Researcher: How does an antibody grip a surface where charged side chains, oily patches and exposed backbone lie side by side? That is the problem posed by this bacterial CdiA-CT RNase A domain-containing protein from Myxococcota.

The target sequence, possibly a single domain, is: MTGLLHPQVTLAEPAVRLPPGTREAPDGSFVSGRGLRDSTDFIAKELGRRGIATQQIGPYRIRGTEITRFVSEQNTTPWLAIHVLRAGGKTLIFFVARPKA

The starting antibody Fv is: VH: EVQLVESGAEVKKPGASVKVSCKASGYTFSSHGIHWVRQAPGQRLEWMGWIGRIDGDTKYSQKFQDRVTITRDTSASTAYMELSSLRSEDTAIYYCARTEYAFSLSLFRVNYYYLDYWGQGTLVTVSS VL: QSALTQPASVSGSPGQSITISCTGTSSDVGGLRSVSWFQQHPGKAPKLMLYDVSKRPSGVSSRFSGSKSGNTASLTISGLQAEDEADYYCSSSSSDKPVVFGGGTKLTVL

The predicted pose of the binder on its target:
Amino acid sequence: MTGLLHPQVTLAEPAVRLPPGTREAPDGSFVSGRGLRDSTDFIAKELGRRGIATQQIGPYRIRGTEITRFVSEQNTTPWLAIHVLRAGGKTLIFFVARPKA
Amino acid sequence: EVQLVESGAEVKKPGASVKVSCKASGYTFSSHGIHWVRQAPGQRLEWMGWIGRIDGDTKYSQKFQDRVTITRDTSASTAYMELSSLRSEDTAIYYCARTEYAFSLSLFRVNYYYLDYWGQGTLVTVSS
Amino acid sequence: QSALTQPASVSGSPGQSITISCTGTSSDVGGLRSVSWFQQHPGKAPKLMLYDVSKRPSGVSSRFSGSKSGNTASLTISGLQAEDEADYYCSSSSSDKPVVFGGGTKLTVL
Repeated sequence: MTGLLHPQVTLAEPAVRLPPGTREAPDGSFVSGRGLRDSTDFIAKELGRRGIATQQIGPYRIRGTEITRFVSEQNTTPWLAIHVLRAGGKTLIFFVARPKA
Repeated sequence: EVQLVESGAEVKKPGASVKVSCKASGYTFSSHGIHWVRQAPGQRLEWMGWIGRIDGDTKYSQKFQDRVTITRDTSASTAYMELSSLRSEDTAIYYCARTEYAFSLSLFRVNYYYLDYWGQGTLVTVSS
Repeated sequence: QSALTQPASVSGSPGQSITISCTGTSSDVGGLRSVSWFQQHPGKAPKLMLYDVSKRPSGVSSRFSGSKSGNTASLTISGLQAEDEADYYCSSSSSDKPVVFGGGTKLTVL
């Protein structure tokens, strides 16, 4: 269905788009079809387009895993951070949930 | 308050299909995934499958993958589980449960998840 | 079908502490995967008591605690009360199953 080429994120505001073709896994991660750099750039551009203030930490490598984190500077996002990382030959995007009360 | 309200009990004959609904309220439906779990009388809990929060990605238990279909209608805040080719051993209570996601403090660990809210259960009875 | 191993039943007297074990493998309980515990009273849906081995959801009494050693997770209920009488299930995940349950343990409060 061509209507699904641009997945709509309907989370509480603010929402962000993911790279086209991204699929969700049961652990809450999203598997991007793009390389790590392209996926990271996509997320950075989308955050900028939406006017969402974040602190970008990385890229850095820990035990063979390359990761960039976008830590929210706004209490209004439904997430604390977005992690973009390379693991197991896949590029993963993960939304870090805010802790409950 | 988060609530998952399932459709009413069903009585089916062998070979039929059943479709159980799970209507969510008290949160933004698309922010969490839904798992389906069943429990036959006096038996353990048994995972059937999951549907994701954004594009409706699914994963099914190998046991059920040929007979189960999990779908959703985001505009109605409702998930569905359909089980076809029913047999008497499919008599069970069918639960939906919401997936909550949690931040891992360890960078060497995939973030984790758990089933925080459950529907009240739908009894499906399969009898000749 | 892989299931986590729990004792079929345990019992205790009011005020005592009891422990329920949940044994899996290095691929699930023994790995870096979350372990949850659920309480189920007769005719009711499961209720989450612990997640990620030892974390309590809001509203769950501190009498419920959890730990893990090797491939075995444990649920400990201190100060046992009559309302704790229920079935208890552990769960974890594996590479091919997002949720794997234990067989359940019936807790009787004498």

Modeller: All structures and binding outcomes here are computed, and none has been checked by experiment. Numbering runs sequentially along each chain, with no antibody scheme.

Researcher: What does heavy G52Y do?

Modeller: Predicted affinity falls sharply. Heavy G52, in CDR-H2, only grazes target E24, and with tyrosine no reliable pose emerges. There is probably no room for a ring.

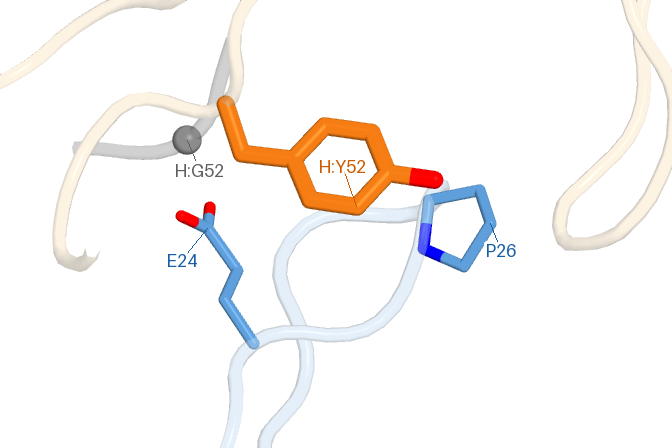
Heavy G52Y near target E24 and P26, with the old side chain gray, the new one orange and target residues blue. The close-ups each come from a single predicted structure, whose polar contacts are dashed; the text follows the consensus of the predictions, so the two can differ.

Researcher: And light P98L, in CDR-L3?

Modeller: It is predicted to be very harmful. The proline rests against target P26, while leucine leaves the complex without a dependable pose. Proline's compact ring may both fit there and hold the loop's shape.

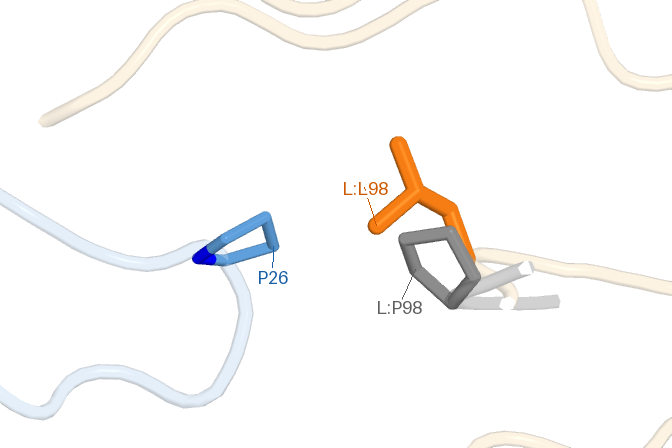
Light P98L beside target P26.

Researcher: What about heavy I54Y+S106D?

Modeller: The pair is predicted to improve binding and becomes the best design so far. In CDR-H2, heavy I54 lies against target F30. Tyrosine keeps that contact, reaches target P14 and L18, and hydrogen-bonds to the L18 backbone, while its own backbone bonds to target E24. A ring with a polar tip plausibly suits this oily patch with exposed backbone. In CDR-H3, heavy S106 has no lasting contact and aspartate only brushes target R63. The pose also shifts, and neither change can be credited alone.

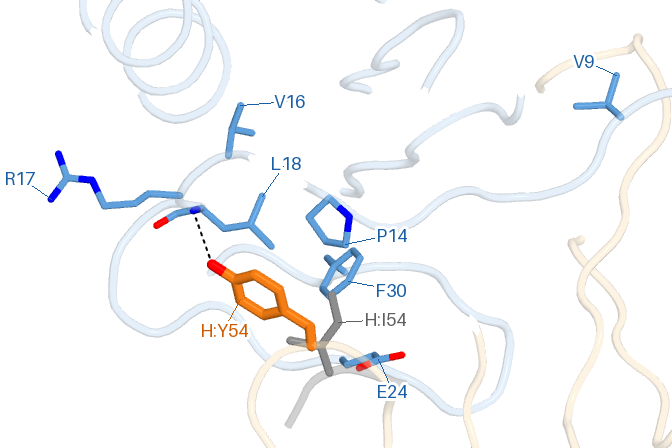
Heavy I54Y with target P14, L18, E24 and F30 among the surrounding residues.

Researcher: With those carried forward, how does heavy E100Y fare?

Modeller: It comes out behind in the prediction. This CDR-H3 glutamate just reaches target T10. Tyrosine sits more fully against it, but heavy Y54 loses its bond to the target L18 backbone and heavy N111 leaves target D27. The added bulk may disturb the fit elsewhere.

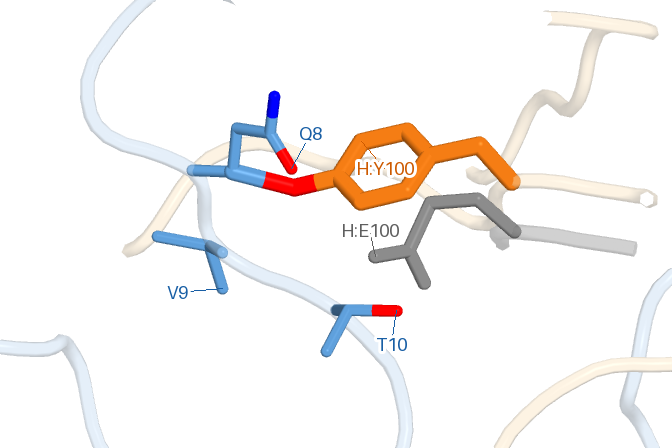
Heavy E100Y beside target Q8, V9 and T10.

Researcher: Does light Y51I matter?

Modeller: It is predicted to be harmless, with no gain, and is not kept. Neither side chain at this framework position makes lasting contact with the target.

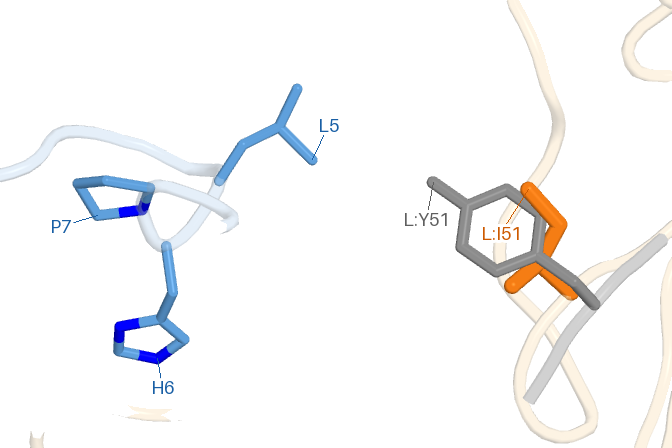
Light Y51I with target L5, H6 and P7.

Researcher: What happens with heavy D57Y, in CDR-H2?

Modeller: Predicted affinity falls. The aspartate forms a salt bridge with target R23 and a hydrogen bond to the target E24 backbone. Tyrosine still touches and hydrogen-bonds to R23, but gives up the charge pairing and the backbone bond. Those seem to outweigh any repulsion between aspartate and E24.

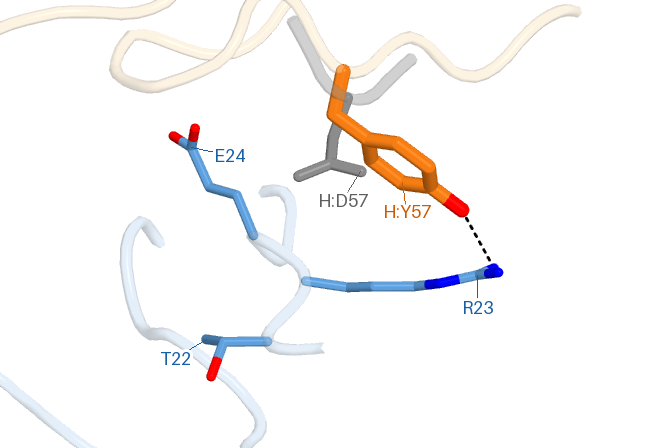
Heavy D57Y beside target T22, R23 and E24.

Researcher: And heavy F103W, in CDR-H3?

Modeller: Predicted affinity holds about level, so phenylalanine stays. It nestles against target V9, L11 and V96 and pairs backbone to backbone with V9. Tryptophan lies against target V96 and A97 in a shifted pose, apparently trading one hydrophobic seat for another.

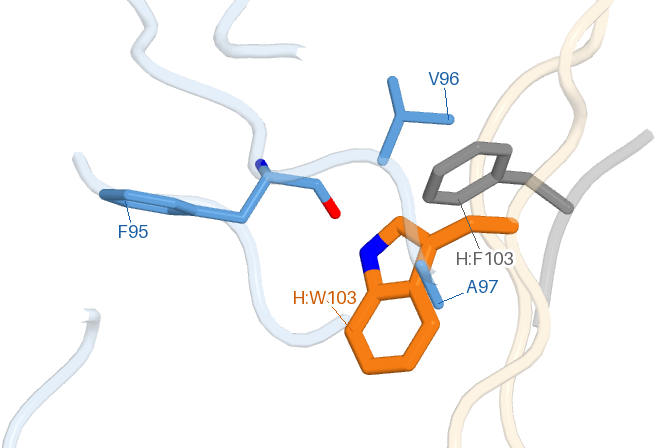
Heavy F103W near target F95, V96 and A97, with the old binder superimposed on the new pose.

Researcher: What about heavy W50V + light P98F?

Modeller: Together they are predicted to impair binding severely. Heavy W50, in CDR-H2, spreads across target E24, A25 and P26, and light P98 also meets P26. The variant has no trustworthy pose. Valine offers far less surface, but replacing the proline alone is already damaging, so the blame cannot be divided.

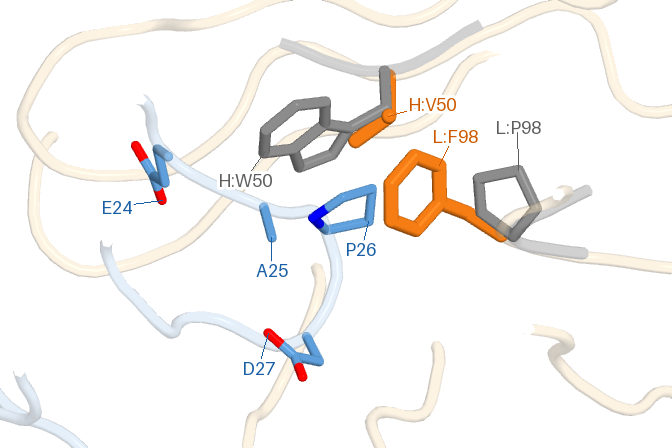
Heavy W50V + light P98F near target E24, A25, P26 and D27, with the variant superimposed on the earlier pose.

Researcher: How about light S58G, in CDR-L2?

Modeller: It comes out even in the prediction and is set aside. Neither serine nor glycine engages the target steadily.

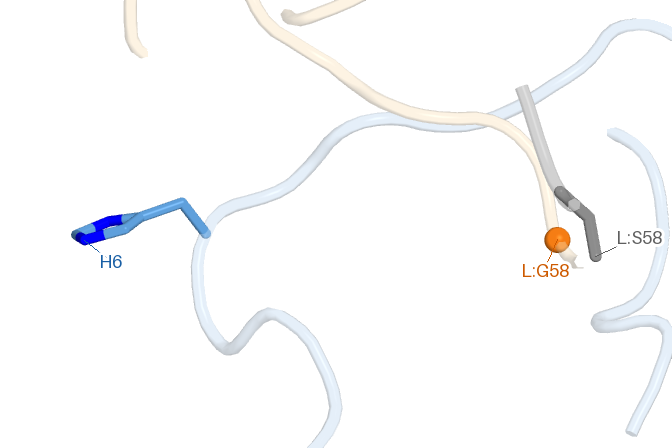
Light S58G with target H6.

Researcher: What does heavy W50Y+L105F do?

Modeller: Predicted affinity drops steeply. Heavy W50 covers target E24 to P26, and heavy L105, in CDR-H3, leans on target V9. The variant finds no convincing pose. The smaller ring at 50 might cover too little, or the larger side chain at 105 might crowd its neighbours.

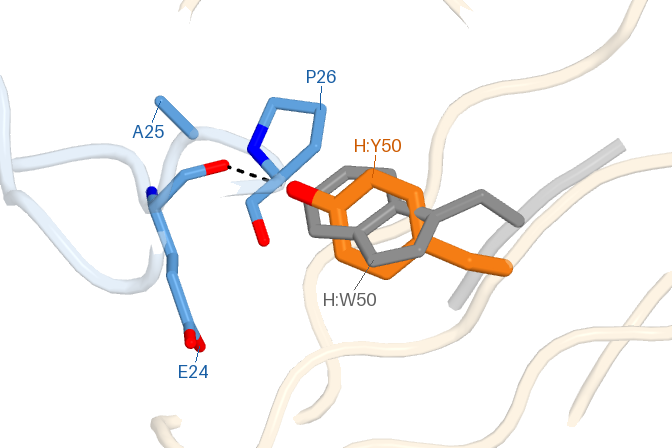
Heavy W50Y beside target E24, A25 and P26.

Researcher: And heavy S30R, in CDR-H1?

Modeller: It is predicted to be neutral, so serine remains. Serine skims target E13, while arginine lies against it without forming a salt bridge. Bringing opposite charges close is apparently not enough here.

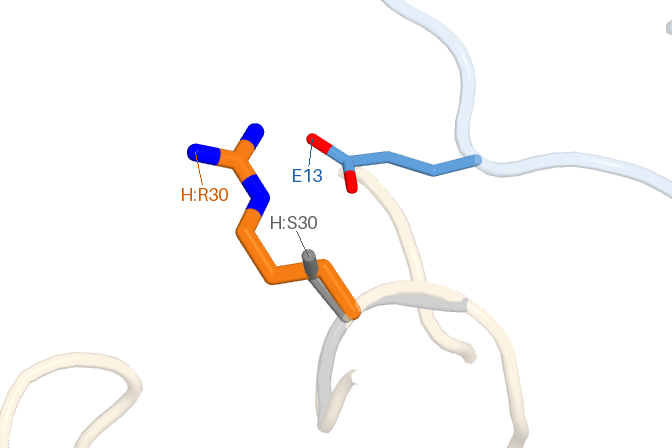
Heavy S30R beside target E13.

Researcher: What about heavy R53I + light Y51T?

Modeller: This variant comes out far behind in the prediction. Heavy R53, in CDR-H2, forms a salt bridge with target E24, bonds to the target G28 backbone and rests on target F30, while light Y51 has no regular partner. No reliable pose survives. Losing arginine is the likelier cause, though the pair cannot establish that.

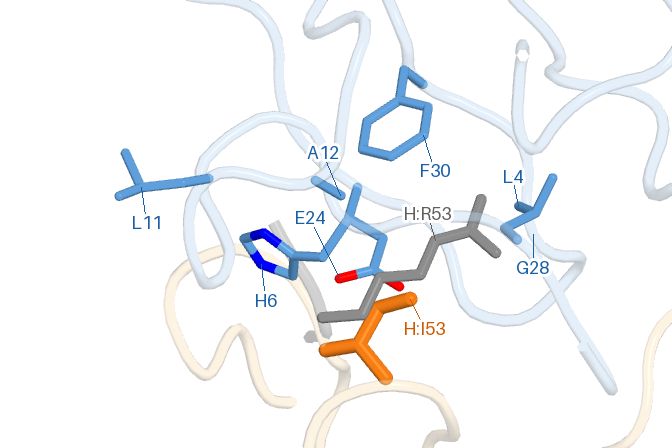
Heavy R53I with target E24, G28 and F30 among the surrounding residues.

Researcher: How does light S58T fare?

Modeller: Predicted affinity is essentially unchanged, and the change is not kept. Threonine, like serine, makes no lasting target contact. Some heavy CDR-H3 contacts rearrange, with no net benefit.

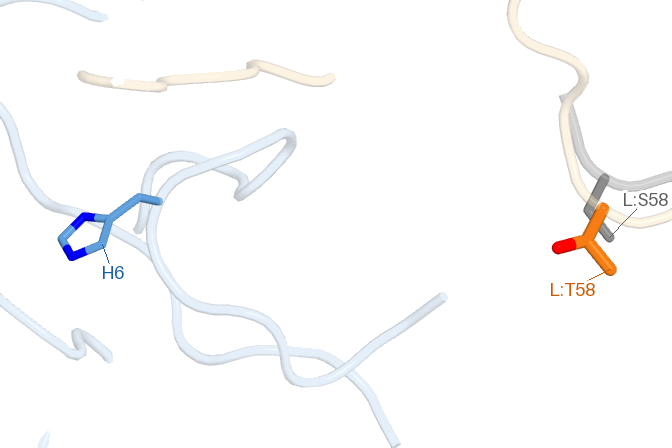
Light S58T with target H6.

Researcher: And heavy H32R, in CDR-H1?

Modeller: Predicted affinity rises greatly, making this the best design so far. Histidine has no steady partner, whereas arginine hydrogen-bonds to the target L11 backbone. CDR-H3 gains bonds too: heavy E100 and Y101 to target T10, and heavy L105 to the target P7 backbone, though a few packing contacts disappear. Arginine's long reach and hydrogen-bond donors may secure this target loop so that CDR-H3 can settle along it.

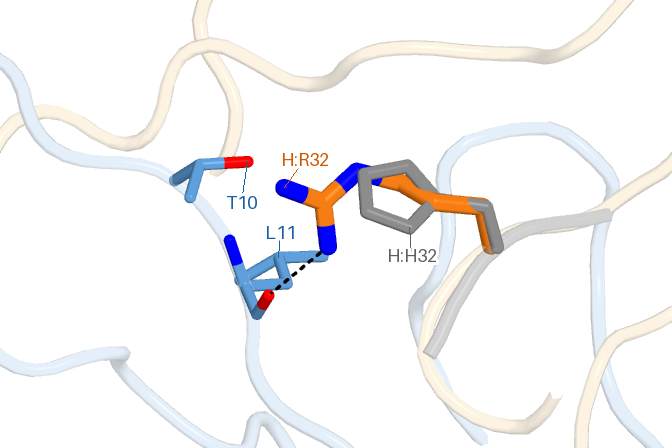
Heavy H32R beside target T10 and L11.

Researcher: On that background, what does heavy N111D do?

Modeller: It is predicted to be helpful and joins the best design so far. This CDR-H3 asparagine now only grazes target Q8, while aspartate hydrogen-bonds to it. A carboxylate is a strong acceptor for glutamine's amide, which may outweigh the loss of heavy Y101's bond to target T10.

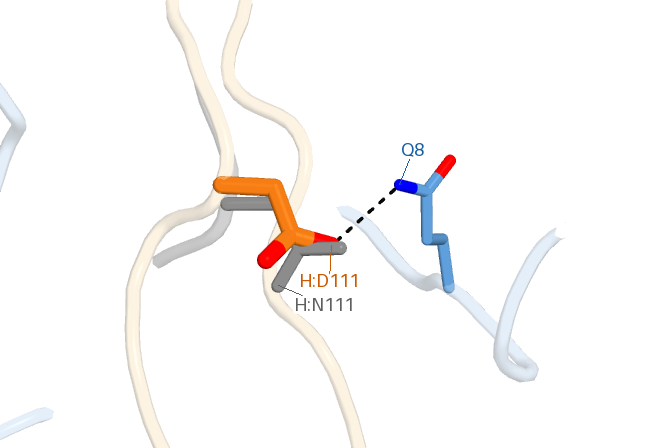
Heavy N111D beside target Q8.

Researcher: What about heavy R53I by itself?

Modeller: It is predicted to impair binding greatly. Arginine here pairs with target E24, bonds to the backbones of target A12 and G28, and lies against G28 and F30. Isoleucine retains only the bond from its own backbone to E24. A short, nonpolar side chain seems unable to link these partners, and this change alone suffices for a large predicted loss.

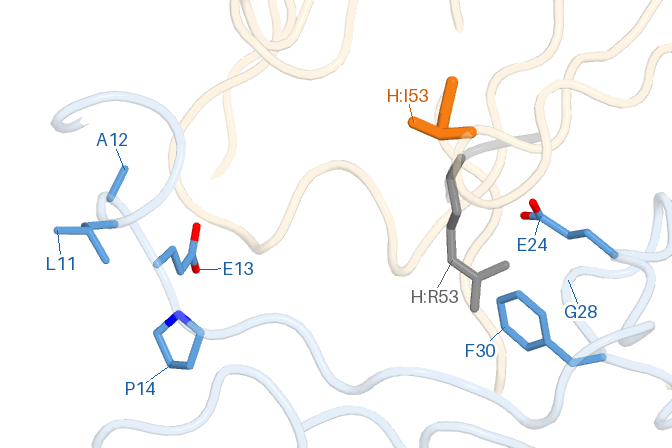
Heavy R53I with target A12, E24, G28 and F30 among the surrounding residues.

Researcher: And heavy Y113P, in CDR-H3?

Modeller: It is predicted to be very harmful. Tyrosine covers target P26 and D27, but proline reaches only D27. Heavy Y112 also lets go of target Q8, and heavy F103 of target H83. Proline probably distorts the loop as well as removing the aromatic surface.

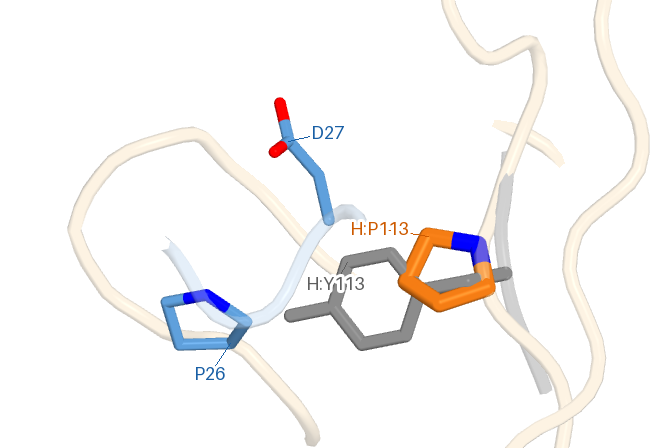
Heavy Y113P beside target P26 and D27.

Researcher: What happens with heavy D57K?

Modeller: It falls far behind in the prediction. Aspartate's salt bridge with target R23 and its bond to the target E24 backbone vanish, and lysine hardly touches E24. Neutral tyrosine loses ground here and positive lysine loses heavily, which suggests that pairing with R23 matters most.

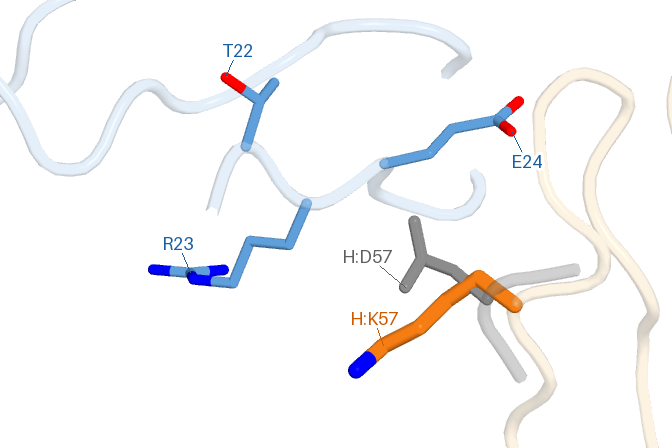
Heavy D57K beside target T22, R23 and E24.

Researcher: Which design is best overall?

Modeller: The one with heavy H32R+I54Y+S106D+N111D and the original light chain. It comes out far ahead of the start in the prediction, with a confidently modelled interface.

Its sequence is: VH: EVQLVESGAEVKKPGASVKVSCKASGYTFSSRGIHWVRQAPGQRLEWMGWIGRYDGDTKYSQKFQDRVTITRDTSASTAYMELSSLRSEDTAIYYCARTEYAFSLDLFRVDYYYLDYWGQGTLVTVSS VL: QSALTQPASVSGSPGQSITISCTGTSSDVGGLRSVSWFQQHPGKAPKLMLYDVSKRPSGVSSRFSGSKSGNTASLTISGLQAEDEADYYCSSSSSDKPVVFGGGTKLTVL

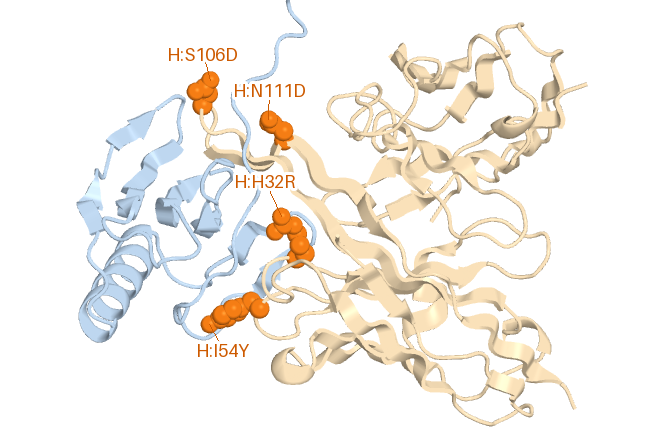
The final complex, with the target pale blue, the binder pale orange and side chains that differ from the start as orange spheres.

Researcher: So what does this target want from a binder?

Modeller: The predictions favor charges with specific partners: arginine at heavy 53 for target E24 and nearby backbone, and aspartate at heavy 57 for target R23. Around target P26 they favor keeping the rings of heavy Y113, light P98 and probably heavy W50, which is never changed alone.

Along the target's N-terminal loop they favor hydrogen bonding, from arginine at heavy 32 to T10 and L11, and from aspartate at heavy 111 to Q8. Heavy Y54 covers target P14, L18 and F30, and heavy D106 ends up bonded to target H6, though their benefit is seen only as a pair. Heavy 103 accepts either phenylalanine or tryptophan against target V96.

The predictions argue against bulk at heavy 52, tyrosine at heavy 100, proline at heavy 113, and removing or reversing the charges at heavy 53 and 57. Single changes at light 51 and 58, which make no lasting target contact, offer no predicted gain.